# Editing a minibinder against the acyltransferase YncA

An exposed isoleucine, set among charged side chains on a helix, marked the centre of this site on YncA, an L-amino acid N-acyltransferase from Bacillales.

Target sequence: MIIEKATLQDAESILAIQKEAYIREAITYNNYEIAPLTETLEEMKDDFKQKTVLKAILNEKVVGSVKGYVEKGTCYVERLMVDPASQGQGIGKKLMLDLETYFPDCERFELYTGGKSTYNIRFYEKLGYTIFKTEMIRENIDFVFMEKQNSQNN

Starting minibinder, 92 residues: EDFLEFLDDDFRERLYEDEDDDDDDEEFFYLRYTTKKGYVFSAFLIGDNALFFASKKGQILALVKLKAKNLEEFLRFFREFYEEFEEKYFRR

In silico complex, binder last:
Amino acid sequence: MIIEKATLQDAESILAIQKEAYIREAITYNNYEIAPLTETLEEMKDDFKQKTVLKAILNEKVVGSVKGYVEKGTCYVERLMVDPASQGQGIGKKLMLDLETYFPDCERFELYTGGKSTYNIRFYEKLGYTIFKTEMIRENIDFVFMEKQNSQNN
Amino acid sequence: EDFLEFLDDDFRERLYEDEDDDDDDEEFFYLRYTTKKGYVFSAFLIGDNALFFASKKGQILALVKLKAKNLEEFLRFFREFYEEFEEKYFRR
């Protein structure tokens, strides 16, 4: 398994995986209009302008992705995804750990996930993230925000 | 026919039960069938929640959610979803 920066040529593959990977979230919230499922190819390509996008490669196929960007000392981690057909192989963990190495100078890492997505929350907790706030977005939708201090000594 | 052969493979149901080593909080069944023309038919079962969708080049074209009591019912519903989509798209 290889993890490296993605390019615009990967955008279509990453978007296809995103639609498969975020169905679990949609089922959890009974909401099939969540941003990962409605994102367009053009929107996906825009991320490459401002964000570091990583891809995981297994058997010469893209099987996962994650992206991040830094603002005012915080690295915001977004859109961690693993192809459902390739789960159970530590791909999500490896993607997260490798992304963090791309940002050795930031003070902390921050992400959010759905408050009902207990498996996501536990996954991030095992990687050292802790919940620091919860925000109600709509009556039935809340986000849990999680953070991890950057312990890398640049 | 290729889809029907795909569904008859009992072996396939068990390939997608596992999560990452330390991340198997939720068990699910997942099937994905890609046609020669590039349509992707995907099926998820989590608990009794079944979801089927058809897509092409990352664009969702049809999506149906149902309750399925067991794997047999889930597979039957997935077959019905595929057949309805095929009839709609290949009917002249």

The binder laid a four-stranded sheet across that isoleucine, Ile23, and the nearby target residues Glu20, Ile27, Tyr32 and Pro84. Acidic binder loop residues reached the target's Arg24 and Arg122. Every verdict on binding here is a prediction from a modelled interface, with structures and outcomes computed rather than measured. Each mutant was made from, and compared with, the best design so far, called the baseline.

## 1. p.Lys57Arg

The edit p.Lys57Arg was predicted to be harmless. Lysine in this binder loop had only grazed target Glu12, whereas arginine lay against it and formed a salt bridge. The new pairing brought no clear benefit, and the baseline stayed.

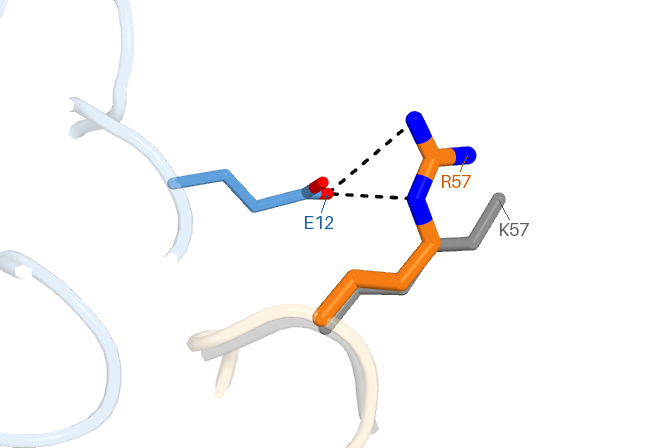
Binder edit p.Lys57Arg beside target Glu12, with the old side chain in gray, the new one in orange and the target in blue. Dashes in these pictures mark polar contacts in a single prediction; the text goes by what most predictions agree on, which may be fewer bonds.

## 2. p.Tyr16Ile

Affinity was expected to stay about the same with p.Tyr16Ile. Both side chains rested on target Ala85 from a binder loop, suggesting that this contact did not need an aromatic ring. Tyrosine was retained.

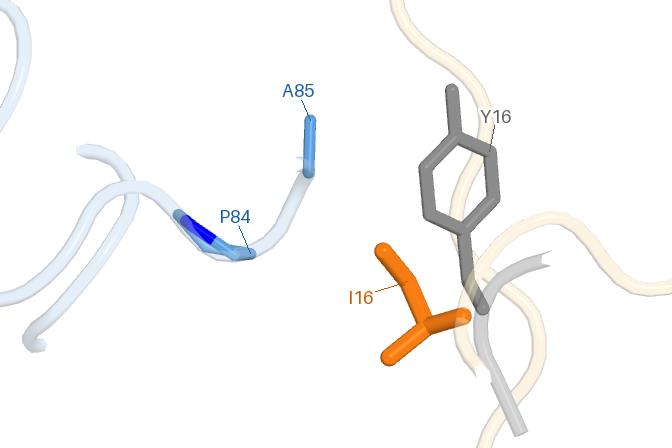
Binder edit p.Tyr16Ile near target Pro84 and Ala85.

## 3. p.Phe44Met

The p.Phe44Met mutant was predicted to boost binding greatly and became the baseline. On the binder's second strand, phenylalanine had touched target Ile23 and Pro84; methionine kept both and also reached Arg24 and Ile27. Binder Arg32, Ile46 and Phe53 gained contacts with target Glu20, Ile27 and Lys19, respectively. Replacing a rigid ring with a slender, flexible chain may have let the whole sheet settle against the helix.

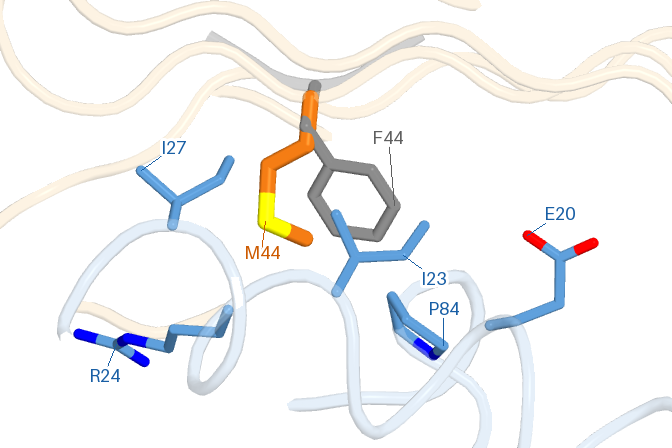
Binder edit p.Phe44Met among target Glu20, Ile23, Arg24, Ile27 and Pro84.

## 4. p.Leu51Lys

The edit p.Leu51Lys was expected to reduce affinity sharply and was dropped. Leucine on the binder's third strand had covered target Ile23, Ile27 and Tyr32, while the mutant could not be placed reliably. Burying a charge against this hydrophobic patch was probably too costly.

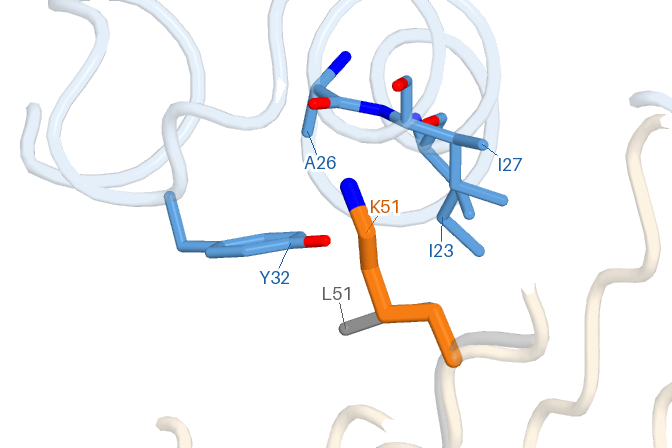
Binder edit p.Leu51Lys, laid onto the earlier design's pose, with target Ile23, Ala26, Ile27 and Tyr32.

## 5. p.Glu26Gly

Binding was predicted to diminish with p.Glu26Gly, so glutamate stayed. This binder loop residue made a backbone hydrogen bond to target Arg24 both before and after, leaving the loss unexplained by contacts. A floppier loop or less negative charge near the arginine might have contributed.

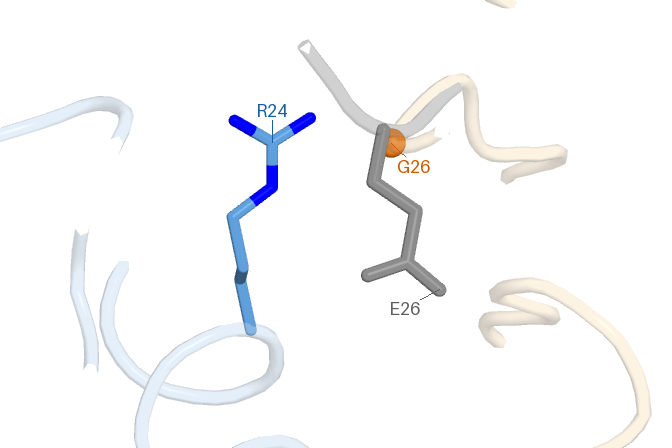
Binder edit p.Glu26Gly next to target Arg24.

## 6. p.Glu17Tyr

The p.Glu17Tyr edit was predicted to be neutral. Glutamate in this binder loop had no lasting partner, and tyrosine merely brushed target Gln87, as might happen at the rim of an interface. The baseline was unchanged.

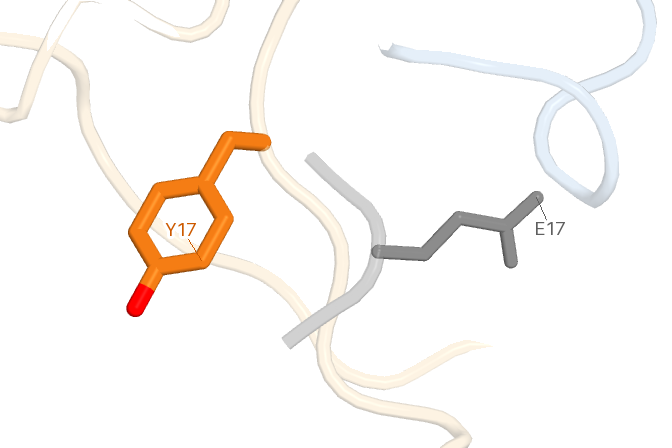
Binder edit p.Glu17Tyr, with the old binder laid onto the new pose and no target residue close enough to draw.

## 7. p.Gly58Lys

The edit p.Gly58Lys was predicted to be very harmful and was discarded. Glycine had hydrogen-bonded to target Lys19 through the binder's loop backbone; with lysine, no convincing bound arrangement emerged. Where a backbone runs so close to the target, a long, charged side chain may not fit.

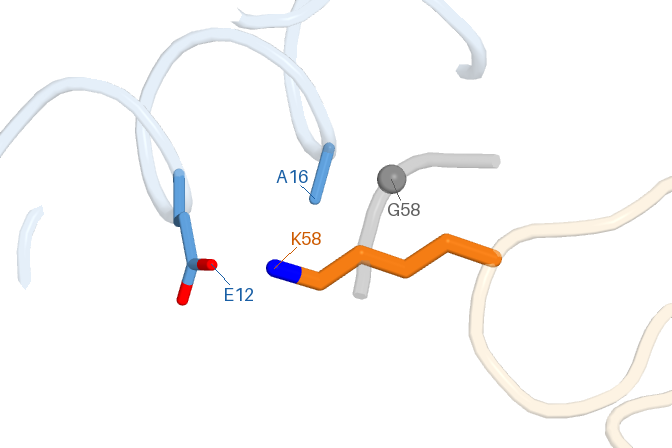
Binder edit p.Gly58Lys near target Glu12 and Ala16.

## 8. p.Met44Leu

A steep reduction in affinity was expected from p.Met44Leu, and methionine remained. Binder Met44 had spanned target Ile23, Arg24, Ile27 and Pro84, but the leucine mutant's placement was uncertain. Both residues are hydrophobic and similar in size, so shape was the likelier problem: a branched side chain may have crowded the helix.

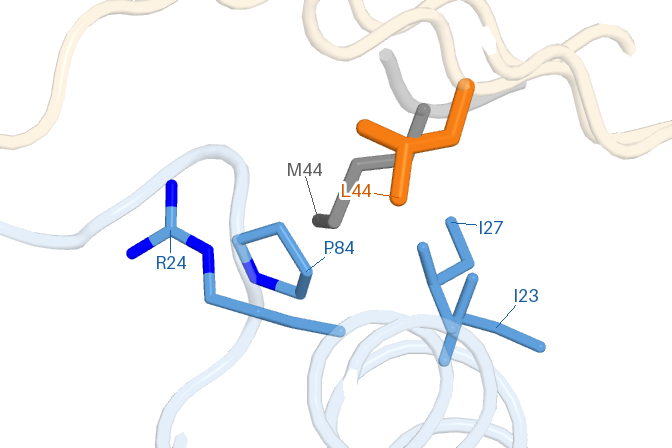
Binder edit p.Met44Leu with target Ile23, Arg24, Ile27 and Pro84.

## 9. p.Arg32His

The p.Arg32His edit was predicted to diminish binding severely and was rejected. From the binder's first strand, arginine had lain along target Glu20 and formed a salt bridge with Asp83. The mutant gave no dependable complex. Histidine, shorter and mostly uncharged, probably could not serve this acidic patch in the same way.

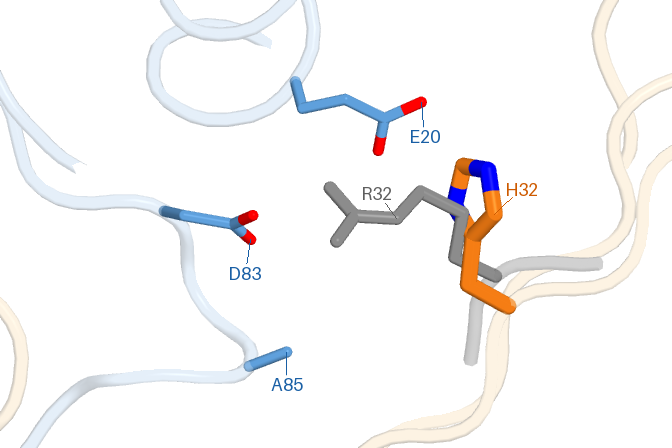
Binder edit p.Arg32His with target Glu20, Asp83 and Ala85.

## 10. p.Lys65Pro

The edit p.Lys65Pro was predicted to be helpful and entered the baseline. On the binder's fourth strand, proline kept lysine's contact with target Tyr32 but gave up its hydrogen bond to Asn30. Binder Asp25 also lost touch with target Tyr119. These losses did not explain the gain; perhaps proline's ring stiffened the backbone in a suitable shape.

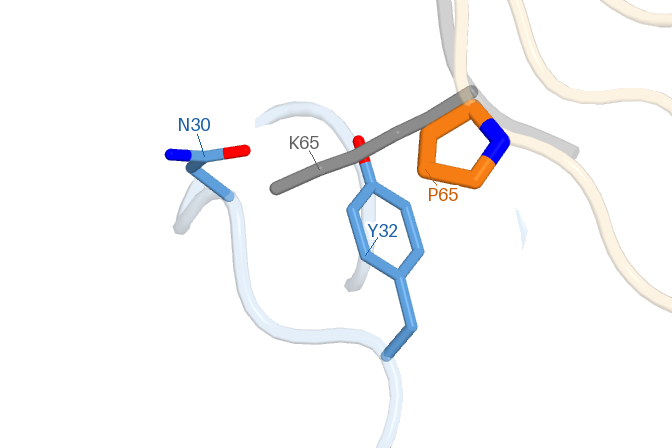
Binder edit p.Lys65Pro beside target Asn30 and Tyr32.

## 11. p.Ile46Leu + p.Lys57Arg + p.Gly58Ala

Together, p.Ile46Leu + p.Lys57Arg + p.Gly58Ala were expected to enhance affinity, and all three were carried forward. Binder Leu46, on the second strand, kept target Ile27 but lost Arg24, while binder Arg57 added a salt bridge to target Glu12. Binder Ala58 preserved the backbone bond to target Lys19 and newly met Leu15 and Ala16. Elsewhere, binder Asp25 regained target Tyr119, and binder Asn49 reached target Ile27.

A methyl group at position 58 plausibly filled a space too small for lysine. However, although p.Lys57Arg had earlier been neutral, alanine was never tried alone, so the gain belonged to the combination.

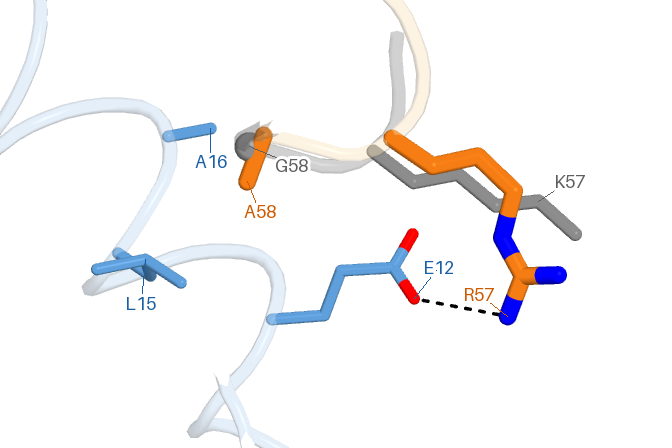
Binder edits p.Gly58Ala + p.Lys57Arg with target Glu12, Leu15 and Ala16.

## 12. p.Asp18Ser + p.Met44Trp + p.Arg57Tyr

The combination p.Asp18Ser + p.Met44Trp + p.Arg57Tyr was predicted to be very harmful, and none of it was kept. In the binder's loops, Ser18 lost aspartate's contact with target Tyr119, and Tyr57 only skimmed target Glu12, without the salt bridge. Binder Trp44 held target Ile23, Arg24 and Pro84 and hydrogen-bonded to the backbone of Glu20, but lost Ile27. Binder Ile60 also parted from target Leu37. The bulky indole may have disturbed the sheet's seating, though its effect could not be separated from the other edits.

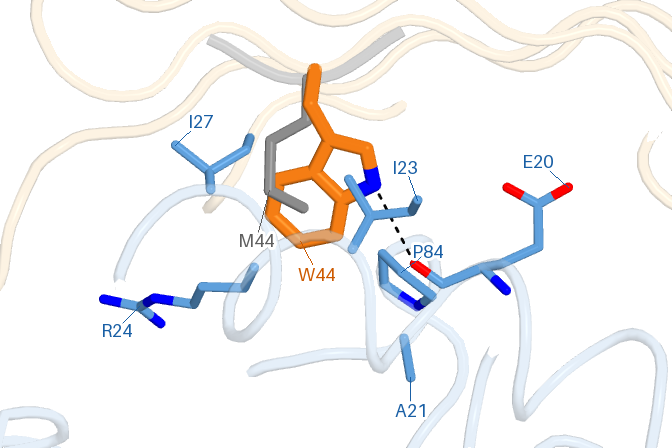
Binder edit p.Met44Trp among target Glu20, Ala21, Ile23, Arg24, Ile27 and Pro84.

## 13. p.Tyr30Phe

Little change in binding was predicted for p.Tyr30Phe, and the baseline stood. Without its hydroxyl, this ring on the binder's first strand traded a hydrogen bond to target Glu20 for simple packing, while staying on Pro84 and Ala85. Target Glu20 gained a salt bridge with binder Arg32 and packing from binder Ser42. Meanwhile, binder Met44 and Ile60 lost target Ile27 and Leu37, respectively. Gains and losses may have cancelled.

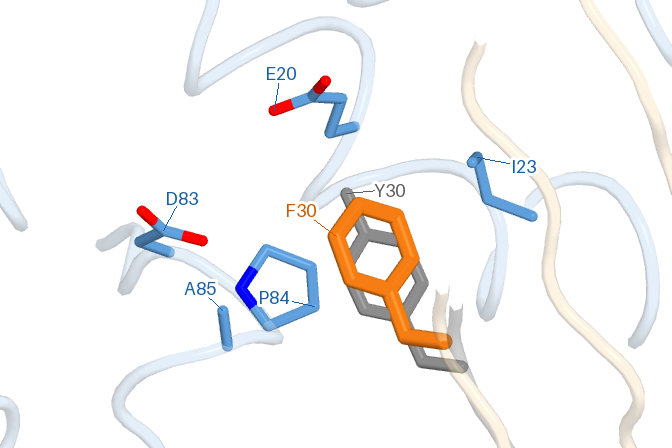
Binder edit p.Tyr30Phe with target Glu20, Ile23, Asp83, Pro84 and Ala85.

## 14. p.Asp18Val

The edit p.Asp18Val was predicted to be harmless but was not adopted. Aspartate in this binder loop had leaned on target Tyr119, whereas valine found no stable partner. That contact therefore seemed dispensable.

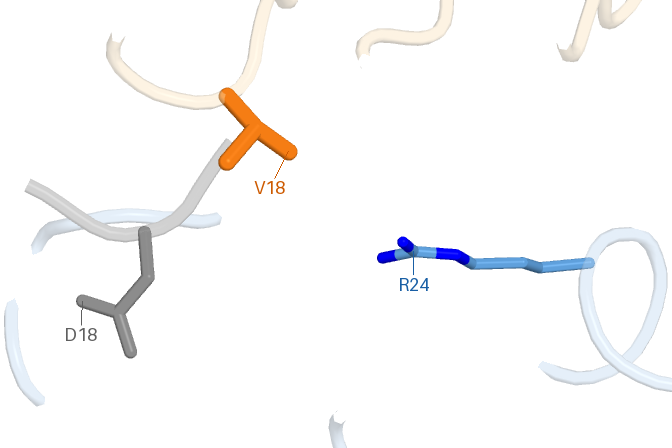
Binder edit p.Asp18Val near target Arg24, with the old binder laid onto the new pose.

## 15. p.Met44Gly + p.Phe53Met

The pair p.Met44Gly + p.Phe53Met was predicted to boost binding and formed the new baseline. Binder Gly44 retained only faint contact with target Ile23 and Ile27. On the binder's third strand, Met53 covered target Lys19, Glu20 and Ile23, as phenylalanine had. Binder Phe28 gained target Ile23, while binder Asn49 and Leu63 lost target Ile27 and Tyr32, respectively.

Less bulk may have eased the sheet's fit around the helix, which would agree with the poorer showing of rings and branches at position 44. Neither edit was tried alone, so neither could take the credit.

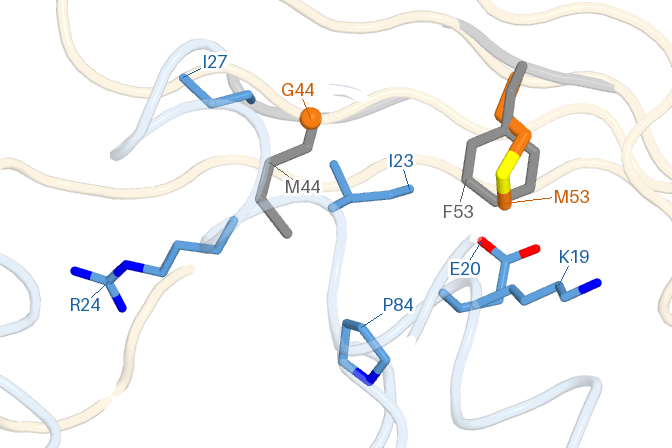
Binder edits p.Met44Gly + p.Phe53Met with target Lys19, Glu20, Ile23, Arg24, Ile27 and Pro84.

## 16. p.Leu46Ile

The reversion p.Leu46Ile was expected to leave affinity much as it was. Either isomer at this binder position lay against target Arg24 and Ile27, and a new salt bridge between binder Asp24 and target Arg122 brought no evident advantage. Leucine stayed.

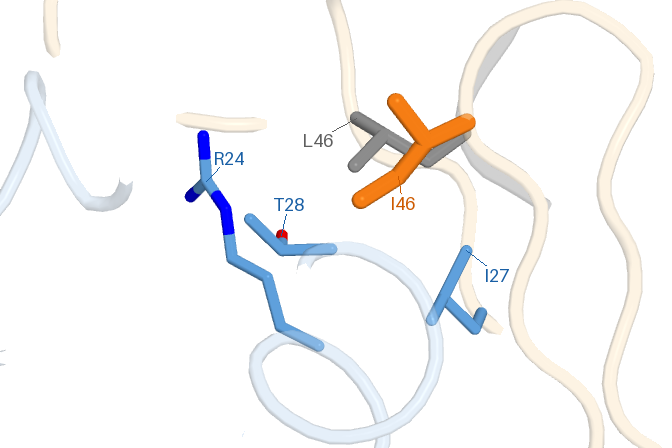
Binder edit p.Leu46Ile beside target Arg24, Ile27 and Thr28.

## 17. p.Asp25Gln

The p.Asp25Gln edit was predicted to be harmless, leaving the baseline in place. Aspartate in this binder loop had made a hydrogen bond to target Thr118 and a salt bridge with Arg122. Glutamine instead rested on target Tyr119, which binder Asp20 no longer touched. Binder Asp24 took over the bridge to Arg122, suggesting that neighbouring acids could stand in for one another.

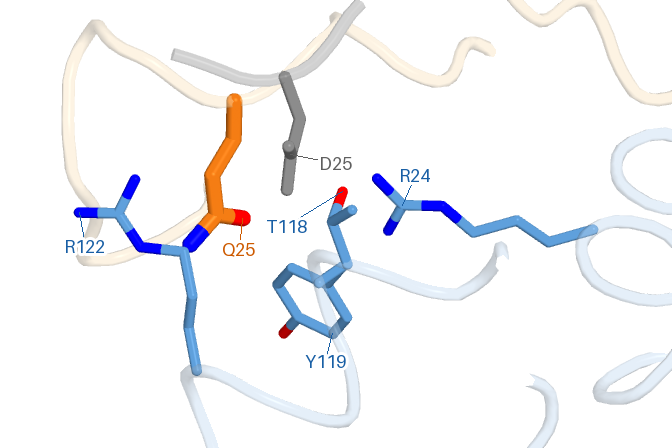
Binder edit p.Asp25Gln with target Arg24, Thr118, Tyr119 and Arg122.

## The final design

The best design was mutant 15, predicted to bind far better than the starting minibinder. Relative to the start, it carried p.Phe44Gly + p.Ile46Leu + p.Phe53Met + p.Lys57Arg + p.Gly58Ala + p.Lys65Pro.

Final sequence: EDFLEFLDDDFRERLYEDEDDDDDDEEFFYLRYTTKKGYVFSAGLLGDNALFMASKRAQILALVPLKAKNLEEFLRFFREFYEEFEEKYFRR

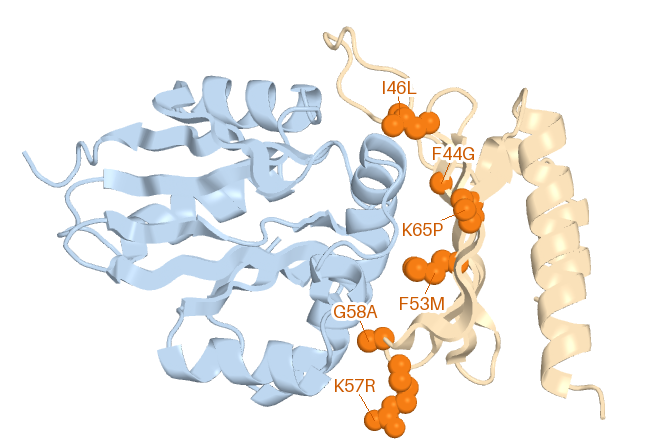
The whole final complex, with the target in pale blue, the binder in pale orange and side chains that differ from the start as orange spheres.

## What this target wanted from a binder

The predictions favored a hydrophobic but uncrowded sheet over target Ile23, Ile27 and Tyr32. On the binder, that meant leucine at 51, leucine or isoleucine at 46 and proline at 65. Position 44 did well with flexible methionine, and better still with glycine when paired with Met53. Beside this patch, the predictions favored binder Arg32 facing target Asp83, with tyrosine or phenylalanine at binder position 30 over target Pro84. Binder position 58 suited a small residue whose backbone could bond to target Lys19.

The binder edits to avoid, by prediction, were lysine at 51 or 58, histidine at 32, glycine at 26, and leucine or probably a large ring at 44. Single edits at loop positions 16, 17, 18, 25 and 57 mattered little, even when they made or moved a salt bridge. Predicted affinity appeared to depend more on the fit at the centre than on extra contacts at the rim.